The target is an integrase DNA-binding domain-containing protein from Paracoccaceae.

Target sequence (possibly a single domain): MPKLTKRTIDATEPQVVEFFIWDESIPGFGVRVMPSGRKSFVVQYRAGRRPRRMSLGPSTVLTCDQARTRC

Starting nanobody binder, numbered sequentially along the chain: QVQLQESGGGLVQPGGSLRLSCAASGFTYSIPTMGWFRQAPGKEREFVAASILRSGRTNYADSVKGRFTISTDNAKNTVYLQMNSLNSGDTAVYYCAAMRGILLSGRYDFYYDYWGQGTQVTVSS

Co-folded model of the target and the binder:
């Protein structure tokens, strides 16, 4: 299955609500796309009984590979 | 704002079939991935199937491949689970779930932001 790429992230248009593009290779790794058009890498995981989400940094600052390393 | 409503559960004999439905409301323009999970008494909730609604691409748990089919009616924002060749191991509460995002291998429940109440499926001899 494909990994997230700069091409996929750059081609993604914002919507009226936030949404995510999840990487098929690293569970929980993805990009959050805000209605404003801001994009940031995130990791989402289970902490006990609740899902948690942590920002890794903006996609304007990090490459996909750099963000993956921080997972 | 987003609500998921399952229907179609019930009692069925081994070898029988059921079709579950999940109607979603409150979605606007989001690209949803929708899926089915199930939980039997005393067991952890497990992945059953997922679909990316716009593309129609699907993924299934190994235990249901060939027997279950997920399908969608995008005009109605509804996902279906056709369950054939049912056996006692399929007895569970089935949950519809949706995520704000695209992921075909959406096997982990922590991806899913919205959950239905569940519908009971009982396979009895």
């Amino acid at each position: 299955m494909p990994k997230l790429t700069k091409r996929t992230i750059d081609a993604t248009e914002p919507q009226v609500v936030e949404f995510f593009i999840w990487d098929e290779s690293i569970p929980g790794f993805g990009v959050r796309v805000m209605p404003s058009g801001r994009k940031s890498f995130v990791v989402q995981y289970r902490a006990g009984r609740r899902p948690r989400r942590m920002s890794l940094g903006p996609s304007t600052v990090l490459t996909c590979d750099q963000a993956r390393t921080r997972c | 704002q987003v609500q998921l409503q399952e229907s179609g559960g019930g009692l069925v004999q081994p070898g029988g079939s059921l079709r579950l439905s999940c109607a979603a409301s409150g979605f606007t323009y989001s690209i949803p991935t929708m899926g089915w999970f199930r939980q039997a008494p005393g067991k952890e909730r497990e992945f059953v199937a997922a679909s990316i609604l716009r593309s129609g691409r699907t993924n299934y748990a190994d235990s249901v491949k060939g027997r279950f089919t997920i399908s969608t009616d995008n005009a109605k924002n509804t996902v279906y689970l056709q369950m054939n060749s049912l056996n006692s191991g399929d007895t569970a509460v089935y949950y519809c779930a949706a995520m704000r995002g695209i992921l075909l291998s959406g096997r982990y429940d922590f991806y899913y932001d919205y959950w239905g109440q569940g519908t009971q499926v009982t396979v009895s001899s």

Every structure and effect reported here was computed, and none was measured.

## Mutant 1: positions 32, 104 and 111

The binder received three swaps: proline 32 to leucine in CDR1, and leucine 104 to tyrosine and tyrosine 111 to glutamine in CDR3. Pro32 had no stable target contact, while Leu104 touched target Met1 and formed a backbone hydrogen bond to Glu24. Tyr111 lay against target Trp22 and Gly28, hydrogen bonding to the latter's backbone.

The mutant was a better predicted binder than the start and became the running best. Leu32 reached target Phe19, Tyr104 added packing against Pro2 and Glu24, and Gln111 kept the old packing without the hydrogen bond. Binder Phe27 also met target Val17. Broader nonpolar contact may have helped, but no single swap could be credited.

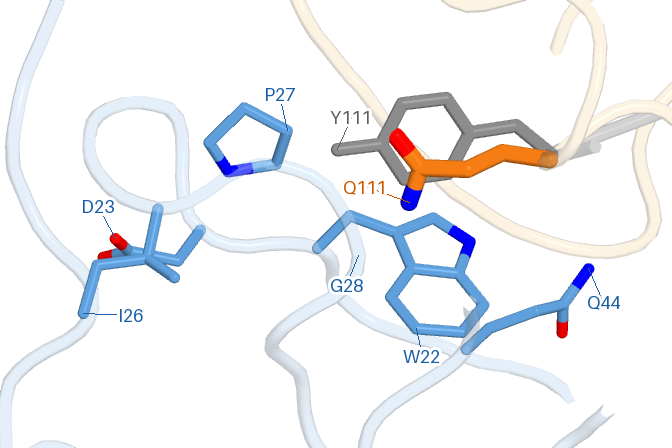
Tyrosine 111 to glutamine near target Trp22, Pro27 and Gly28, with the old side chain gray, the new one orange and target residues blue. Here and below, any dashes link polar atoms that lie close in one sampled model; some don't hold up in repeat predictions, and the text doesn't count them.

## Mutant 2: position 54

In CDR2, arginine 54, which only grazed target Gln15, was changed to tyrosine. Predicted binding was far weaker, and the swap was dropped. No reliable bound structure emerged, and so marginal a contact did not explain the loss.

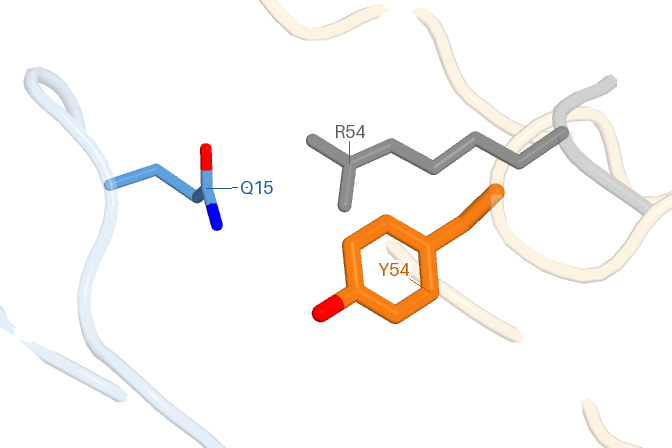
Arginine 54 to tyrosine beside target Gln15.

## Mutant 3: position 103

The swap of leucine 103 to serine altered a CDR3 residue resting against target Trp22 and Glu24. This mutant was predicted to bind more tightly and became the running best.

Ser103 touched only Trp22, and binder Gln111 gained a hydrogen bond to the backbone of target Pro27. Binder Tyr104 lost its backbone bond to target Glu24, and binder Phe110 left target Tyr45. A small polar residue may have suited the acidic neighborhood better, although these mixed changes gave no clear explanation.

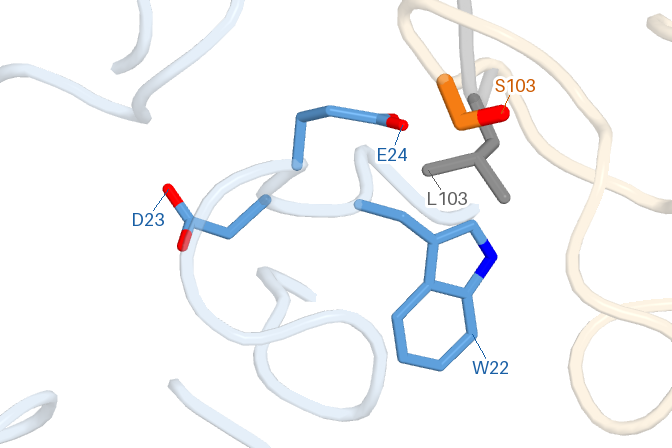
Leucine 103 to serine near target Trp22, Asp23 and Glu24.

## Mutant 4: position 110

Next came phenylalanine 110 to isoleucine in CDR3. The ring had contacted target Pro27, Gly28 and Arg46, while its backbone hydrogen bonded to Gln44. The result was a better predicted binder, which took over as the running best.

Ile110 kept that bond and packed against target Pro27, Gln44, Tyr45 and Arg46. Binder Met99 now touched target Trp22, and binder Gln111 packed against target Pro27. The smaller, branched side chain probably preserved nonpolar contact while letting its neighbors settle closer.

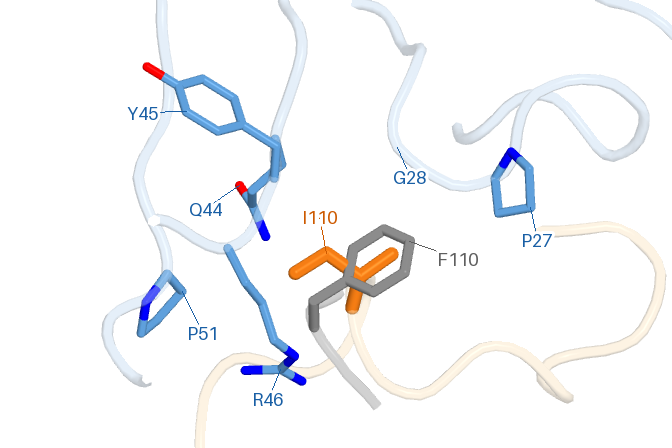
Phenylalanine 110 to isoleucine among target Pro27, Gln44, Tyr45 and Arg46.

## Mutant 5: position 100

Arginine 100 in CDR3 was changed to lysine. It had formed a salt bridge with target Glu18, packed and made a backbone hydrogen bond with Phe20, and sat near the like-charged Arg53.

Predicted binding was essentially unchanged, and the running best stood. Lys100 kept the Glu18 and Phe20 interactions without the close approach to Arg53, suggesting that either long, positive side chain could serve.

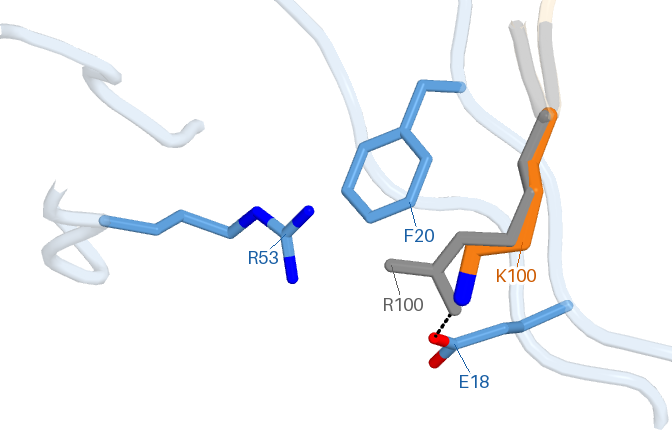
Arginine 100 to lysine near target Glu18, Phe20 and Arg53.

## Mutant 6: position 29

Tyrosine 29, a CDR1 residue that just brushed target Val17, was changed to serine. The mutant was predicted to bind about as tightly as the running best and was not kept. Ser29 was equally peripheral, so the ring had probably contributed little. Binder Tyr104 regained its backbone bond to target Glu24 without evident benefit.

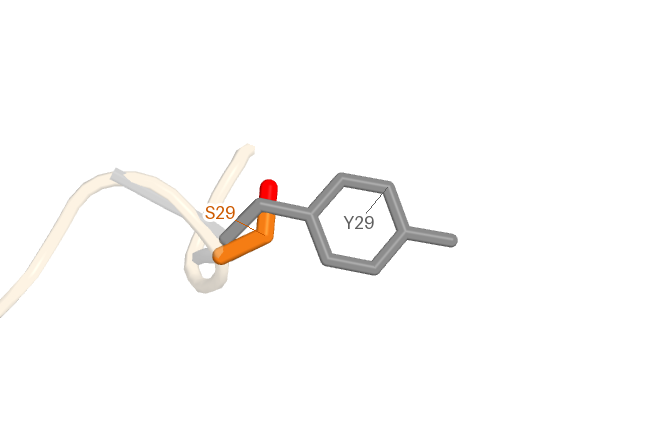
Tyrosine 29 to serine, with no target residue near enough to be drawn.

## Mutant 7: position 104

The swap of tyrosine 104 to phenylalanine removed the hydroxyl from a ring lying against target Met1, Pro2 and Glu24. It made no appreciable difference to predicted binding, and tyrosine was retained. Phe104 lost Met1 but kept the other packing and made a backbone bond to Glu24, so the hydroxyl appeared dispensable.

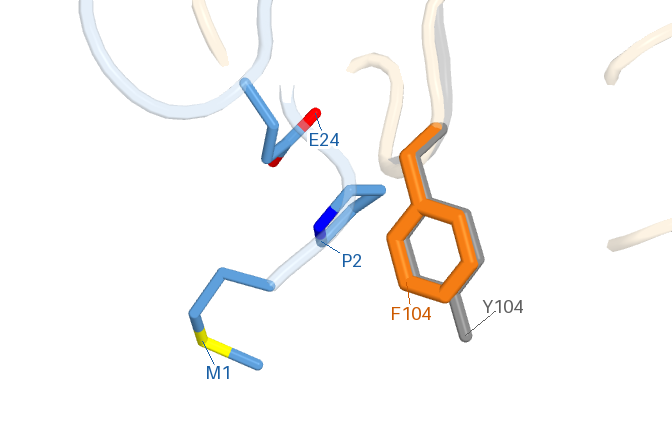
Tyrosine 104 to phenylalanine beside target Met1, Pro2 and Glu24.

## Mutant 8: positions 104, 110 and 111

This mutant combined tyrosine 104 to glycine, isoleucine 110 to phenylalanine and glutamine 111 to tyrosine. Tyr104 had covered target Met1, Pro2 and Glu24, Ile110 had touched target Pro27 and Gln44 through Arg46, and Gln111 had engaged target Trp22 and Pro27.

It was a poorer predicted binder and was set aside. Gly104 made only a backbone bond to target Glu24, and binder Met99 left target Trp22. Phe110 matched the isoleucine's contacts, while Tyr111 hydrogen bonded to the target backbone at Asp23 and Gly28. Lost packing may have outweighed the new bonds, though the swaps' effects could not be separated.

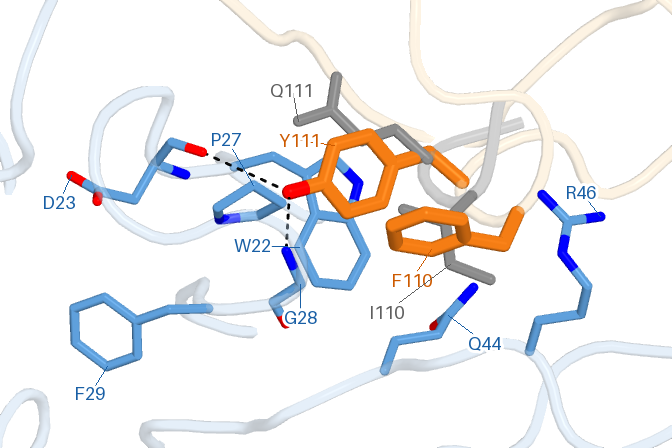
Isoleucine 110 to phenylalanine and glutamine 111 to tyrosine near target Trp22, Pro27, Gly28 and Arg46.

## Mutant 9: positions 100, 104 and 110

Here the swaps were arginine 100 to lysine, tyrosine 104 to leucine and isoleucine 110 to phenylalanine. The old residues had engaged the target around Glu18 and Phe20, Met1 and Pro2, and Gln44 through Arg46, respectively.

The combination was predicted to bind much more weakly and was discarded. Lys100 lost packing with target Phe20, Leu104 with Pro2, and Phe110 with Tyr45 and Arg46. Binder Met99, Ile102 and Gln111 also lost packing. Since lysine alone had been neutral, the other swaps or their combination with it probably loosened the loop.

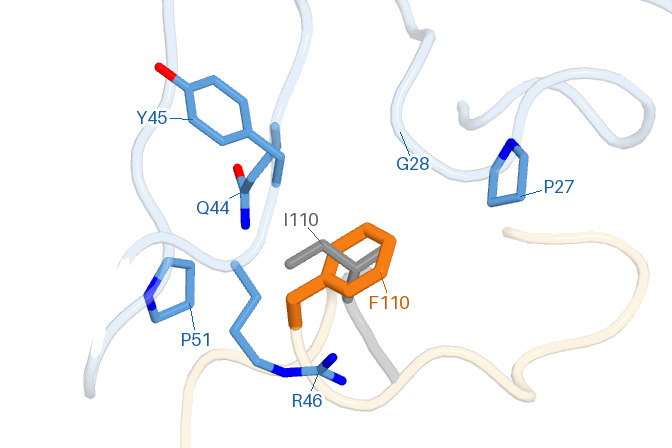
Isoleucine 110 to phenylalanine near target Pro27, Gly28, Gln44 and Arg46.

## Mutant 10: position 32

Leucine 32, which lay against target Phe19, was changed to phenylalanine. Predicted binding held level, and leucine stayed. Phe32 kept Phe19 and also reached target Gln15, suggesting room for either hydrophobic residue but no reward for extra bulk.

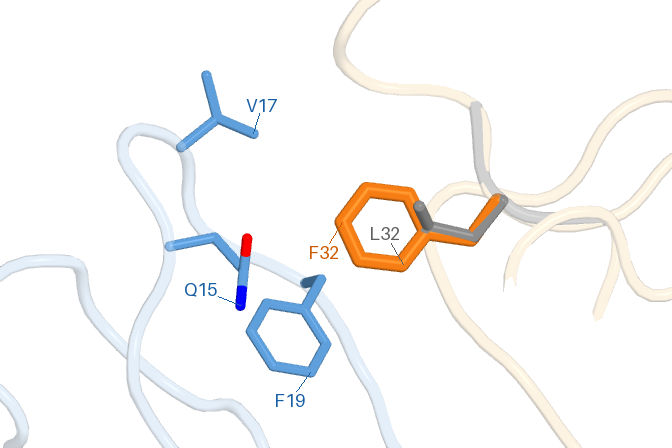
Leucine 32 to phenylalanine near target Gln15, Val17 and Phe19.

## Mutant 11: position 108

In CDR3, tyrosine 108 to glycine removed a ring that rested on target Pro27. The mutant was a far poorer predicted binder and was not carried forward. Gly108 made no lasting target contact. Aromatic rings stack well on proline, so losing that pairing, perhaps along with some loop rigidity, was the likely cause.

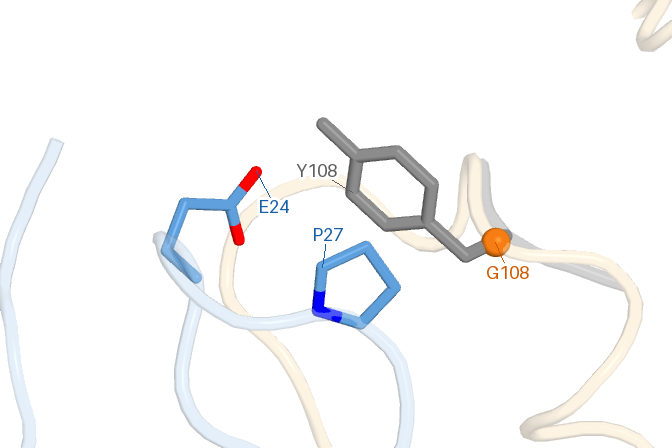
Tyrosine 108 to glycine near target Glu24 and Pro27.

## Mutant 12: position 101

Glycine 101 in CDR3, in faint contact with target Phe20, was changed to arginine. Much weaker binding was predicted, so glycine remained. The mutant could not be placed on the target with confidence. Binder Arg100 and Ile102, on either side, had both hydrogen bonded to the target's backbone, and a side chain between them may have obstructed this pairing.

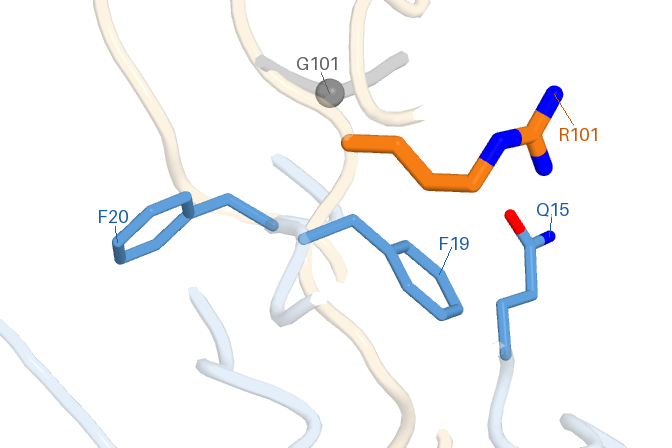
Glycine 101 to arginine, overlaid on the earlier design's pose near target Gln15, Phe19 and Phe20.

## Mutant 13: position 101

The same site beside target Phe20 was tested with glycine 101 to valine. This too was a much poorer predicted binder and was dropped, with no dependable pose. Valine is smaller than arginine and uncharged, which pointed to tight space or a backbone shape needing glycine.

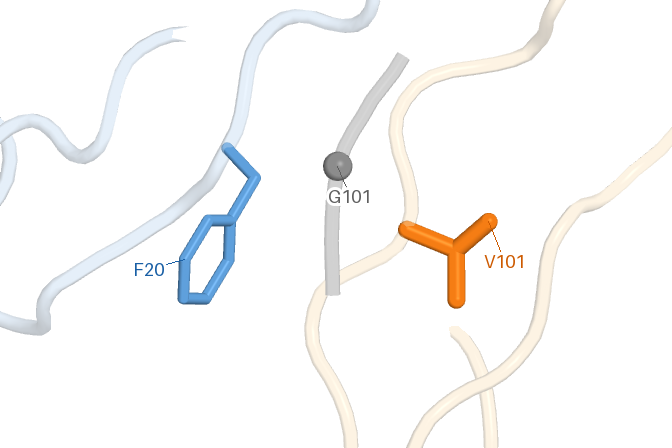
Glycine 101 to valine beside target Phe20.

## Mutant 14: positions 108, 110 and 111

The swaps were tyrosine 108 to aspartate, isoleucine 110 to serine and glutamine 111 to arginine. All three old residues had touched target Pro27, with Ile110 also reaching Gln44 through Arg46, and Gln111 reaching Trp22.

The mutant was predicted to bind far more weakly, leaving the running best in place. No trustworthy complex was obtained. Polar and charged groups probably could not replace the packing around Pro27, but individual effects were unresolved.

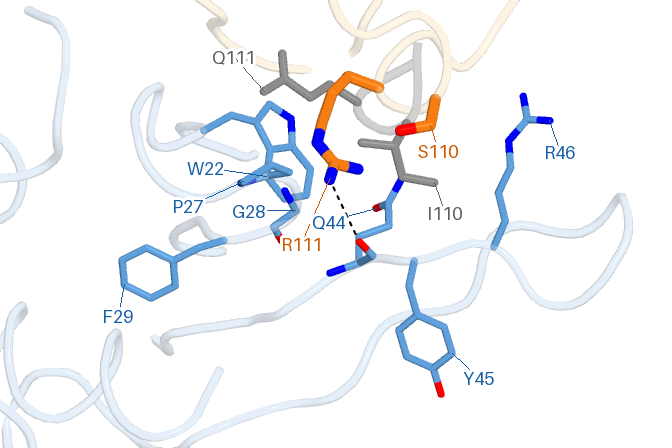
Glutamine 111 to arginine and isoleucine 110 to serine near target Trp22, Pro27, Gln44 and Arg46.

## Mutant 15: positions 54, 101 and 105

This mutant carried arginine 54 to glutamate, glycine 101 to tyrosine and, in CDR3, serine 105 to aspartate. In the running best, Arg54 hydrogen bonded to target Gln15, Gly101 skimmed target Phe20, and Ser105 hydrogen bonded to target Glu24.

A far poorer predicted binder resulted, and it was discarded. Its position on the target was uncertain. Bulk at 101, the loss of Arg54 and repulsion between Asp105 and target Glu24 were all plausible causes.

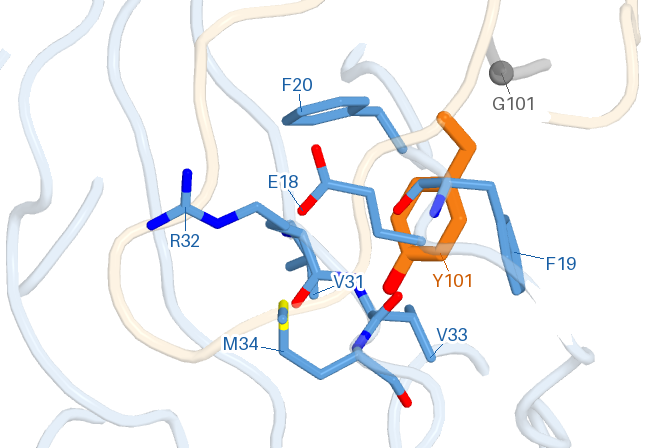
Glycine 101 to tyrosine, overlaid on the earlier design's pose near target Glu18, Phe19 and Phe20.

## Mutant 16: position 110

Isoleucine 110, packed against target Pro27, Gln44, Tyr45 and Arg46, was changed to aspartate. Predicted binding weakened sharply, and isoleucine was kept.

Asp110 retained only the backbone bond to target Gln44 and formed no salt bridge with Arg46. Binder Tyr108 and Gln111 both lost target Pro27, and new contacts from binder Ser103 and Gly106 to target Glu24 did not compensate. The site apparently needed nonpolar packing despite the nearby positive charge.

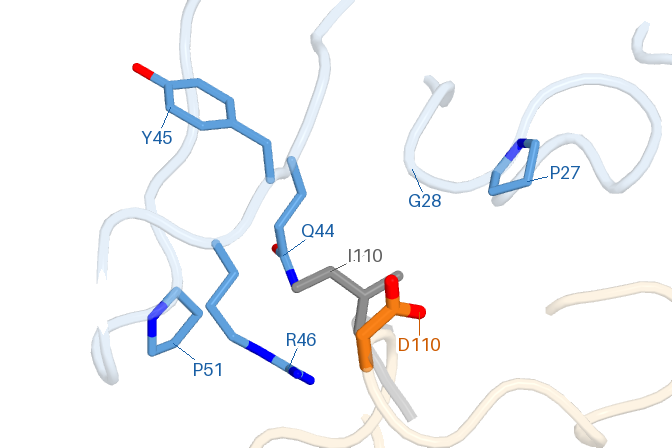
Isoleucine 110 to aspartate among target Pro27, Gln44, Tyr45 and Arg46.

## Final design and target preferences

Mutant 4 was the overall best, carrying Leu32, Ser103, Tyr104, Ile110 and Gln111. It was a far better predicted binder than the start, with a moderately confident modelled interface.

Final sequence: QVQLQESGGGLVQPGGSLRLSCAASGFTYSILTMGWFRQAPGKEREFVAASILRSGRTNYADSVKGRFTISTDNAKNTVYLQMNSLNSGDTAVYYCAAMRGISYSGRYDIQYDYWGQGTQVTVSS

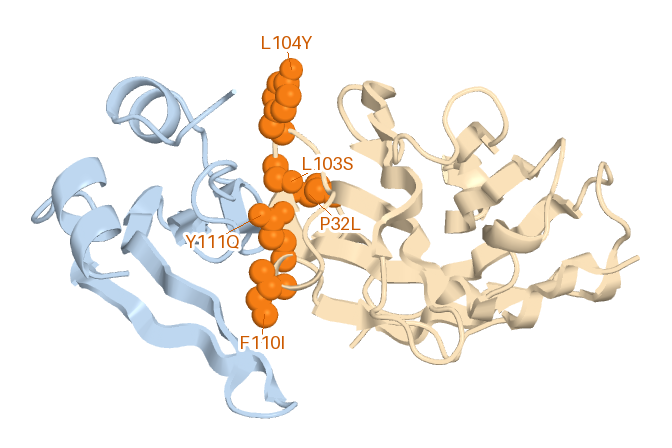
The final complex, with the target pale blue, the binder pale orange and side chains that differ from the start as orange spheres.

The predictions favored a CDR3 paired backbone to backbone, through binder residues 100 and 102, with target Phe20 and Trp22, and with glycine at 101. Around target Pro27 and Gln44 through Arg46, they favored Tyr108 and a hydrophobic residue at 110, preferably isoleucine. Binder position 100 accepted arginine or lysine opposite target Glu18, and small, polar serine beat leucine at 103.

At the edges, either tyrosine or phenylalanine at binder position 104 suited target Pro2 and Glu24, and either leucine or phenylalanine at 32 suited target Phe19. Binder Ser105, Asp109 and Gln111 made polar contacts with target Glu24, Arg46 and Pro27, respectively, but were never varied alone. The predictions argued against adding a side chain at 101, removing the ring at 108, placing an acid at 110 or replacing binder Arg54 with tyrosine.